The target was a [ribosomal protein bS18]-alanine N-acetyltransferase from unclassified Porticoccaceae, possibly one domain of the full protein. Its site combined strands bearing V57, Q60 and the acidic E62, loops bearing L58 and Y125, and a polar helical stretch from K24 to D32.

Target sequence: MDARDLAQVAAIEVEVTADPWSAKQFQQSLEDHQCLVICRQNADPTAPIGYMVMCTVLDQAEILNIAIDPKYQGHRFGSQLLNYGLRSLPEVIQEVLLEVRVSNFPAISLYFNYGFIEVGRRRDYYRTEFGREDAILMTLQRAVVDAGSVQS

The starting design was a 92-residue minibinder that met the site with its first and third helices: MSEAERARAERERRFARQLESVLELYREARRTGDLSDLETAFSALEMVAGEVEGNPEMSDEERRRYLERLAELREALLRARARLERQAAENR

In silico complex, binder last:
Amino acid sequence: MDARDLAQVAAIEVEVTADPWSAKQFQQSLEDHQCLVICRQNADPTAPIGYMVMCTVLDQAEILNIAIDPKYQGHRFGSQLLNYGLRSLPEVIQEVLLEVRVSNFPAISLYFNYGFIEVGRRRDYYRTEFGREDAILMTLQRAVVDAGSVQS
Amino acid sequence: MSEAERARAERERRFARQLESVLELYREARRTGDLSDLETAFSALEMVAGEVEGNPEMSDEERRRYLERLAELREALLRARARLERQAAENR
Repeated sequence: MDARDLAQVAAIEVEVTADPWSAKQFQQSLEDHQCLVICRQNADPTAPIGYMVMCTVLDQAEILNIAIDPKYQGHRFGSQLLNYGLRSLPEVIQEVLLEVRVSNFPAISLYFNYGFIEVGRRRDYYRTEFGREDAILMTLQRAVVDAGSVQS
Repeated sequence: MSEAERARAERERRFARQLESVLELYREARRTGDLSDLETAFSALEMVAGEVEGNPEMSDEERRRYLERLAELREALLRARARLERQAAENR
């Protein structure tokens, strides 16, 4: 992701959430965080169809934002973006954390299938059209694969 | 395992739990956008740092290693505070 992607990333953001990040929040993330985009093969390279923002502190990473343009959902681009982003993390990172709306069942299923587990909930964390919604806290242990690897 | 090795392992587990508690406070403050939550995280961090600095049973190497991890987390807290202060100024 770079400054040329911000307009399209912001356009997707408004379509996928009732509480979108501002363009300035994305700009700030370009300076401080790991920011990725996914584009279609053989498409205009200035037209991302999804994005992912992560931060790292010590041996932990957190997914701060991840989205796919609604027009391209259901085509496994979310799984590809998640896999690429997590594999790009520094080797020192042992745990990845995220938060997700309890109503976002497709995303929760994606994270479970990848190996995330639920570790908590936050009441009334997210804004909705008519009130607030709980968040599910999820984590992925990267070191567990190395410690418990049994391959015959 | 020697008694000295067991004591070191216990200190390492205690430090890991304390560090995780500060990380949880940091993540909470980032999620809420509340500067008072950040101050809580700073206070918890400085309490852990004081305990590490004041522990006579730690080797100099062990103490330095723990203080380096705490310094990294302090840098993250300082960046989070700066971001929240900039956002607050822009919303006025």

All structures and binding effects described here were predicted by models, not observed in experiments. Each candidate was made from the best design so far, the current lead, and compared with it.

The first candidate, E20T with L23S, underperformed in silico and had no reliable placement on the target. In the binder's first helix, E20 had hydrogen-bonded to target Q60, while L23 had rested against target V57 and L58. Serine offers little to such a hydrophobic patch and threonine has less reach than glutamate, so either could have been responsible.

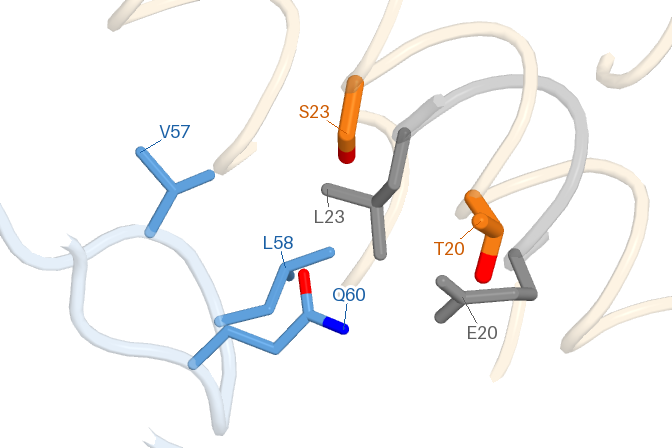
L23S and E20T near target V57, L58 and Q60, with old side chains gray, new ones orange and target residues blue. In every panel, a dashed line is a polar contact in that particular model; only those that persist from model to model count as bonds in the text.

With L23Q and R30Y, computed binding went down, and the docking was uncertain. Glutamine put a polar amide in place of the leucine, and tyrosine could not reproduce the salt bridge from binder R30 to target E62. The two effects could not be separated.

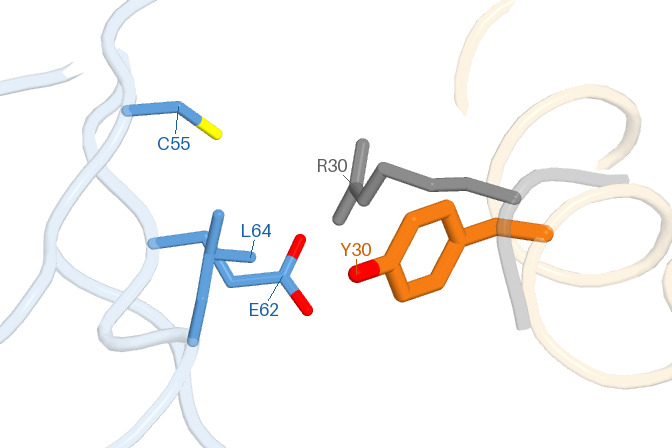
R30Y laid onto the earlier pose, near target C55, E62 and L64.

R27I was predicted to be severely damaging, leaving no trustworthy model of the complex. Binder R27 had hydrogen-bonded to target Q60 and lain against target E62. Isoleucine cannot donate a side-chain hydrogen bond, which suggested that this spot needed a polar partner.

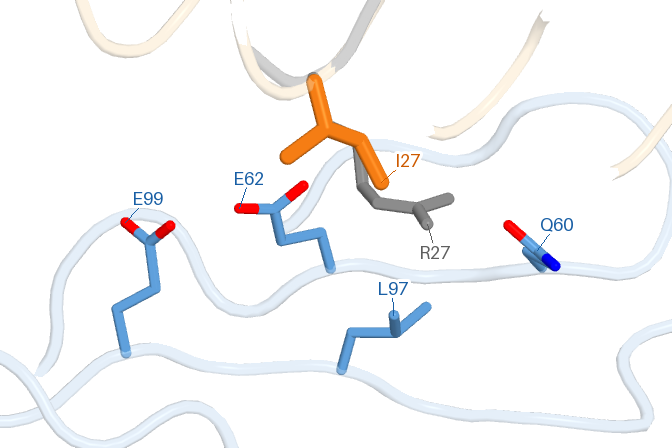
R27I laid onto the earlier pose, near target Q60, E62, L97 and E99.

L73V and Q87E, both in the third helix, were predicted to be tolerated, and the lead was unchanged. Binder L73 had only grazed target V57 and L58, whereas valine settled against L58, as did binder R69. Position 87 merely brushed target Q25 as either amide or acid. These marginal contacts apparently mattered little.

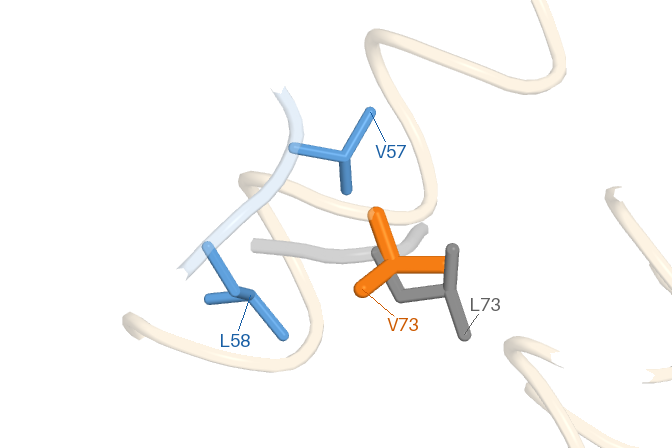
L73V beside target V57 and L58.

Computed binding fell with R31E and E90D, and no dependable pose emerged. Binder R31 had formed a salt bridge with target E99 and leaned on target Y125, so the reversal probably set acid against acid. The shortening of binder E90, which had touched target K24, may also have contributed.

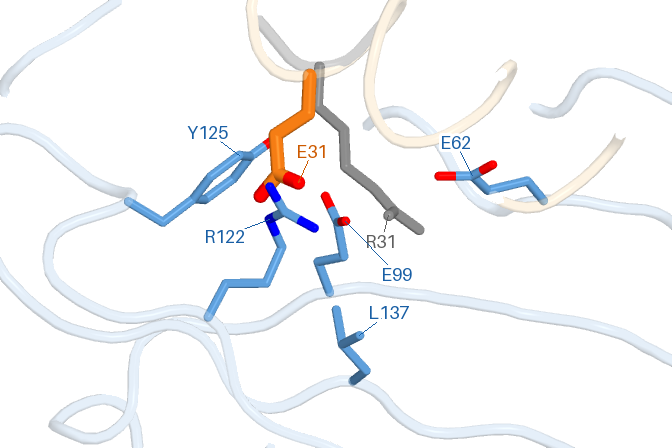
R31E laid onto the earlier pose, near target E62, E99, R122, Y125 and L137.

A76K left computed binding about the same and was not kept. Like the alanine, the binder's new lysine lay against target V57, and it added a hydrogen bond to the backbone of target T56. The cost of ordering a flexible side chain may have offset that bond.

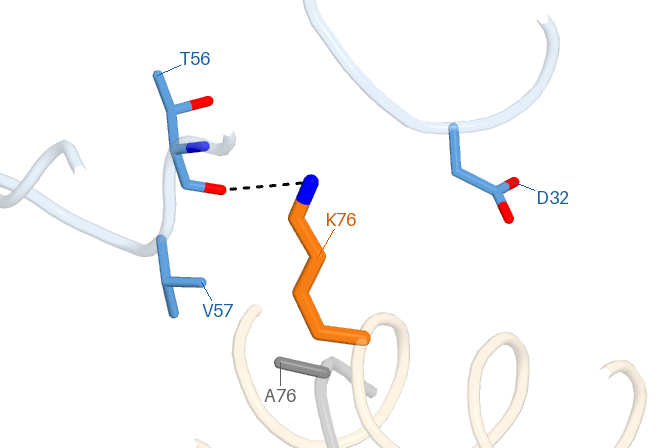
A76K near target D32, T56 and V57.

R27H with R30E outperformed the current lead in silico and replaced it. Binder H27 hydrogen-bonded to both Q60 and E62 of the target, where arginine had bonded only to Q60. Binder E30 gave up the salt bridge to target E62 but hydrogen-bonded to target H33 and lay against C55. Meanwhile, binder R31 left target Y125 and came to rest on E62. The gain belonged to the pair, which reorganized the polar network around that acid.

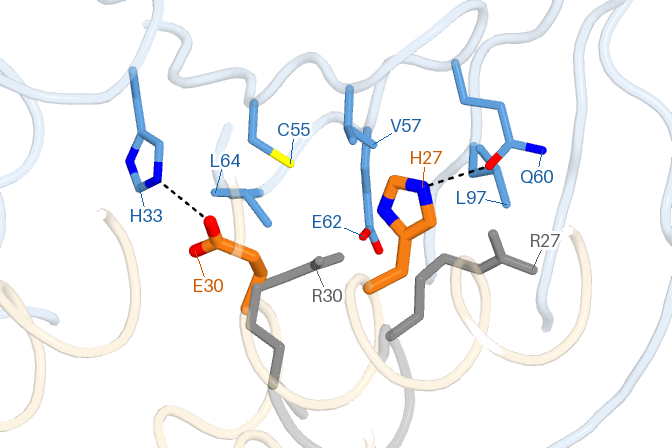
R27H and R30E among target H33, C55, V57, Q60, E62, L64 and L97.

The reversion H27R sent computed binding sharply down, and the binder could no longer be placed with confidence. This isolated the histidine's importance when E30 was present. Its compact ring probably suited the paired hydrogen bonds to target Q60 and E62 better than a long, flexible arginine.

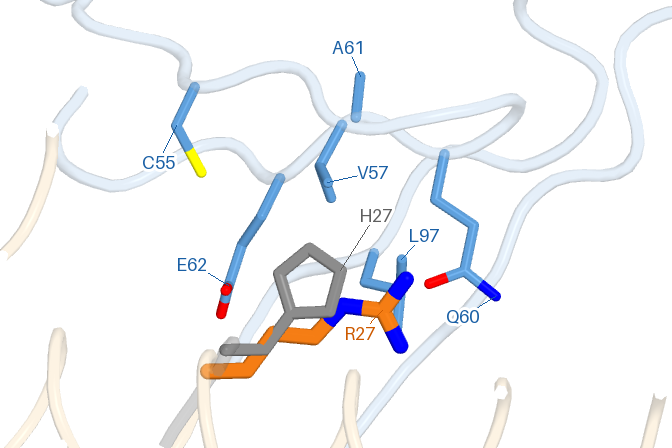
H27R laid onto the earlier pose, near target C55, V57, Q60, A61, E62 and L97.

R31M was predicted to be damaging. Methionine preserved the packing against target E62 and E99 and added Y125, but lost the arginine's salt bridges to both acids. Binder Q87 also slipped away from target Q28. Filling the space was apparently no replacement for positive charge.

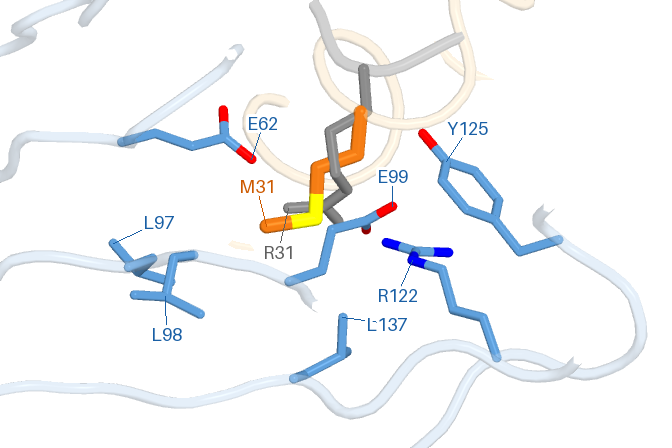
R31M among target E62, L97, L98, E99, R122, Y125 and L137.

R31Y with R83Y underperformed by a wide margin in silico and gave no credible pose. Besides the salt bridges of binder R31, the change removed R83, which had paired with target D32, hydrogen-bonded to H33 and lain against Q28. Neutral rings probably served both acidic patches poorly.

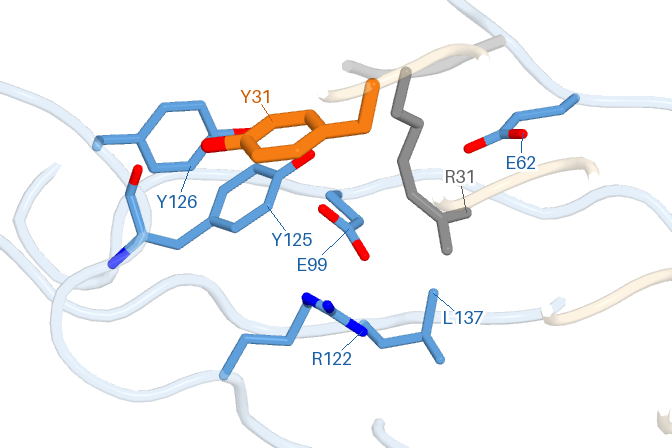
R31Y laid onto the earlier pose, near target E62, E99, R122, Y125, Y126 and L137.

For L19Y with L23A, the predicted damage was large and the binder's position unresolved. Binder L19 had covered target L58, and L23 had spanned target V57, L58 and Q60. Alanine may have left a gap, or tyrosine may have crowded the patch.

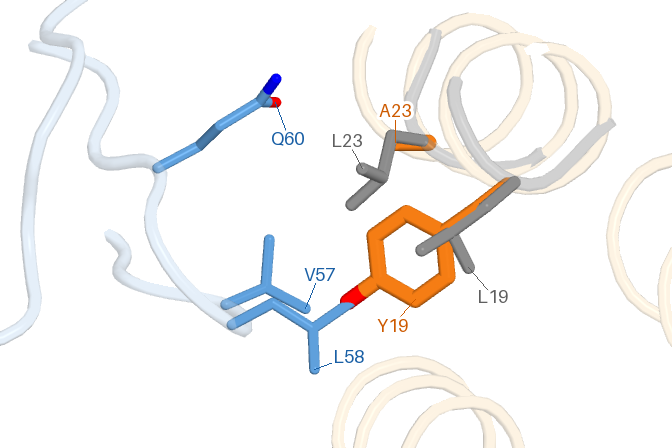
L23A and L19Y laid onto the earlier pose, near target V57, L58 and Q60.

L23D lowered computed binding. The binder adopted a different pose, in which the aspartate had no persistent target contact. Burying a carboxylate against target V57 and L58 would be costly, and all the polar or small replacements tried here were consistent with a need for hydrophobic bulk.

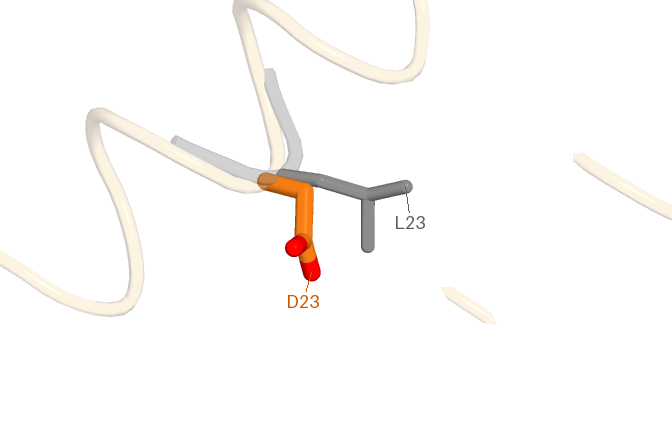
L23D, with the old binder laid onto the new pose and no target residue close enough to draw.

E24R was predicted to be advantageous and was carried into a new lead. Neither residue at this first-helix position made lasting contact with the target, so the contacts did not explain the gain. A more favorable long-range interaction with the site's acids was one possibility.

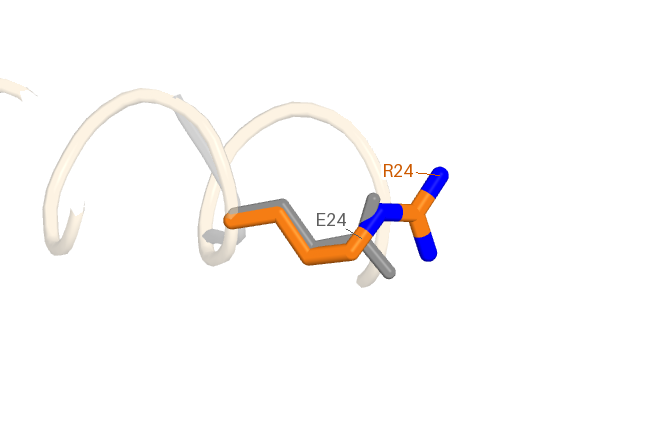
E24R, with no target residue close enough to draw.

Computed binding dropped with E90I. Binder E90 had lain along target K24 and hydrogen-bonded to Q28, whereas isoleucine scarcely reached K24. Binder L23 also lost contact with target Q60. A branched hydrocarbon seemed a poor match for this polar edge.

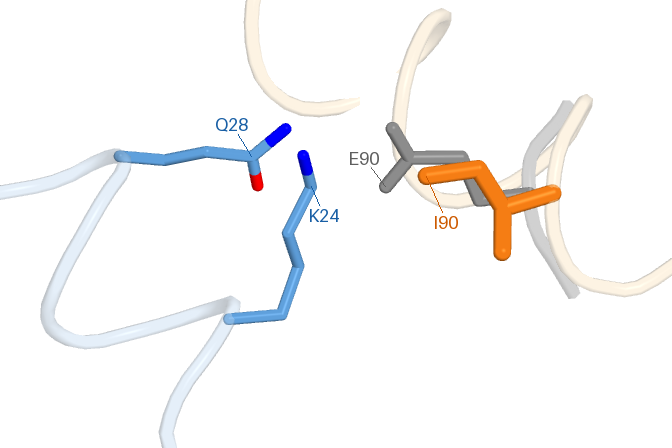
E90I beside target K24 and Q28.

The candidate carrying L19T and E90D underperformed in silico. Binder T19 lost the leucine's hold on target L58, while D90 formed a salt bridge with target K24 but lacked the hydrogen bond to Q28. New contacts from binder Y26 to target C55 and binder L73 to target L58 evidently did not compensate, though neither substitution could be blamed alone.

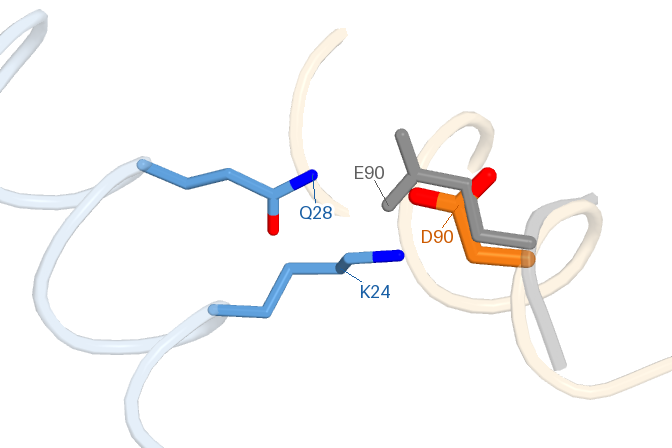
E90D beside target K24 and Q28.

H27R with E72R was predicted to be damaging. This time binder R27 stayed docked, keeping the hydrogen bond to target Q60 and the packing on E62 and L97, and forming a salt bridge with E62. Binder R72 touched target L58 as the glutamate had. Elsewhere, binder E30 reached target L64 and binder R31 bonded to target Y125, but binder A76 lost target V57. The contacts gave no clear cause, although the result agreed with the earlier preference for histidine.

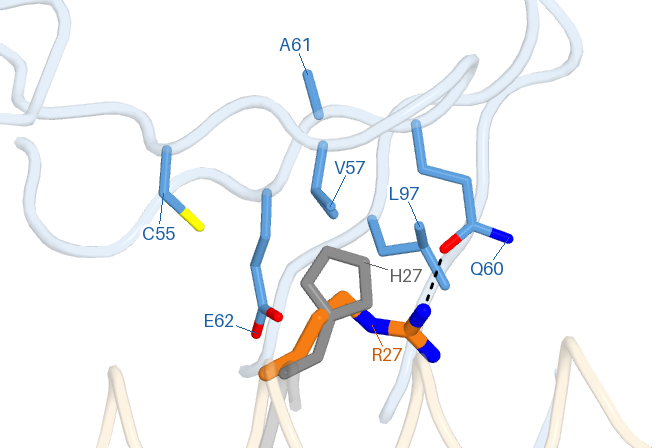
H27R near target C55, V57, Q60, A61, E62 and L97.

With A76K and Q87L, computed binding went up, and both were kept. Binder K76 again touched target V57 and bonded to the T56 backbone. Binder L87 spread across target K24, Q25 and Q28, where glutamine had met only Q28, and binder R79 gained a salt bridge to target D32. Leucine plausibly nestled against the hydrocarbon stems of those polar side chains. The earlier neutrality of A76K hinted that leucine mattered more, but that comparison had used a different lead.

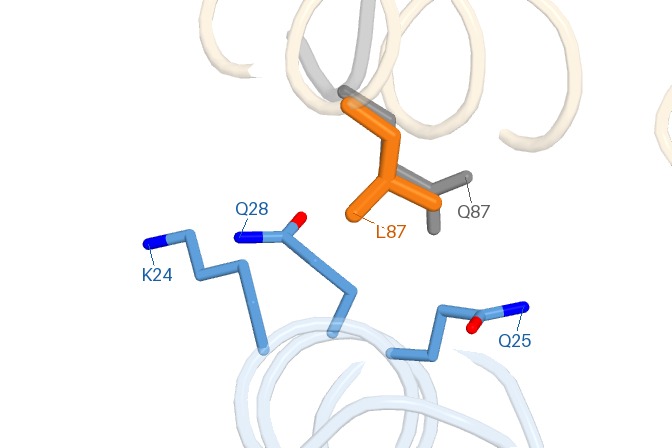
Q87L against target K24, Q25 and Q28.

The best design overall thus carried E24R, R27H, R30E, A76K and Q87L. It far outperformed the starting design in silico, and its interface was modelled with confidence.

Final sequence: MSEAERARAERERRFARQLESVLRLYHEAERTGDLSDLETAFSALEMVAGEVEGNPEMSDEERRRYLERLAELREKLLRARARLERLAAENR

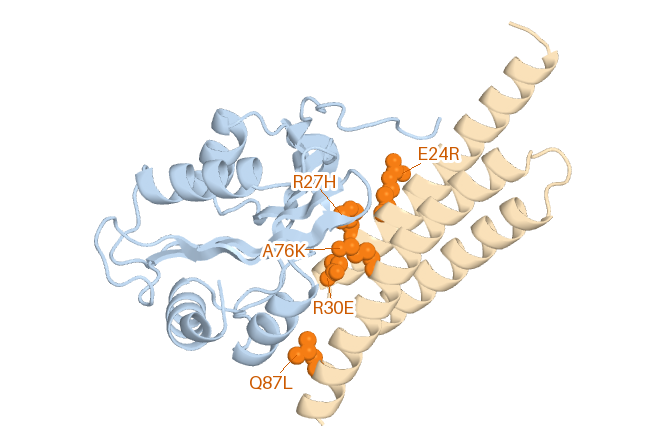
The final complex, with the target pale blue, the binder pale orange and side chains differing from the start as orange spheres.

The predictions favored a binder that covered target V57 and L58 with hydrophobic side chains, notably leucine at 23, supported by L19 and Y26. Beside that patch, they favored histidine at binder position 27 to link target Q60 and E62, accompanied by E30 facing target H33, and arginine at 31 to pair with target E62 and E99. Arginine at 24 helped without a steady contact. In the binder's third helix, the preferred design placed K76 at the target T56 backbone, R79 and R83 at target D32, L87 across the target's helix, and glutamate at 90 beside target K24.

The changes to avoid, by the same predictions, were polar or small residues at binder position 23, isoleucine or a return to arginine at 27, loss of positive charge at 31, and isoleucine at 90. Replacing L19 or R83 also looked risky, although each was changed only alongside another substitution.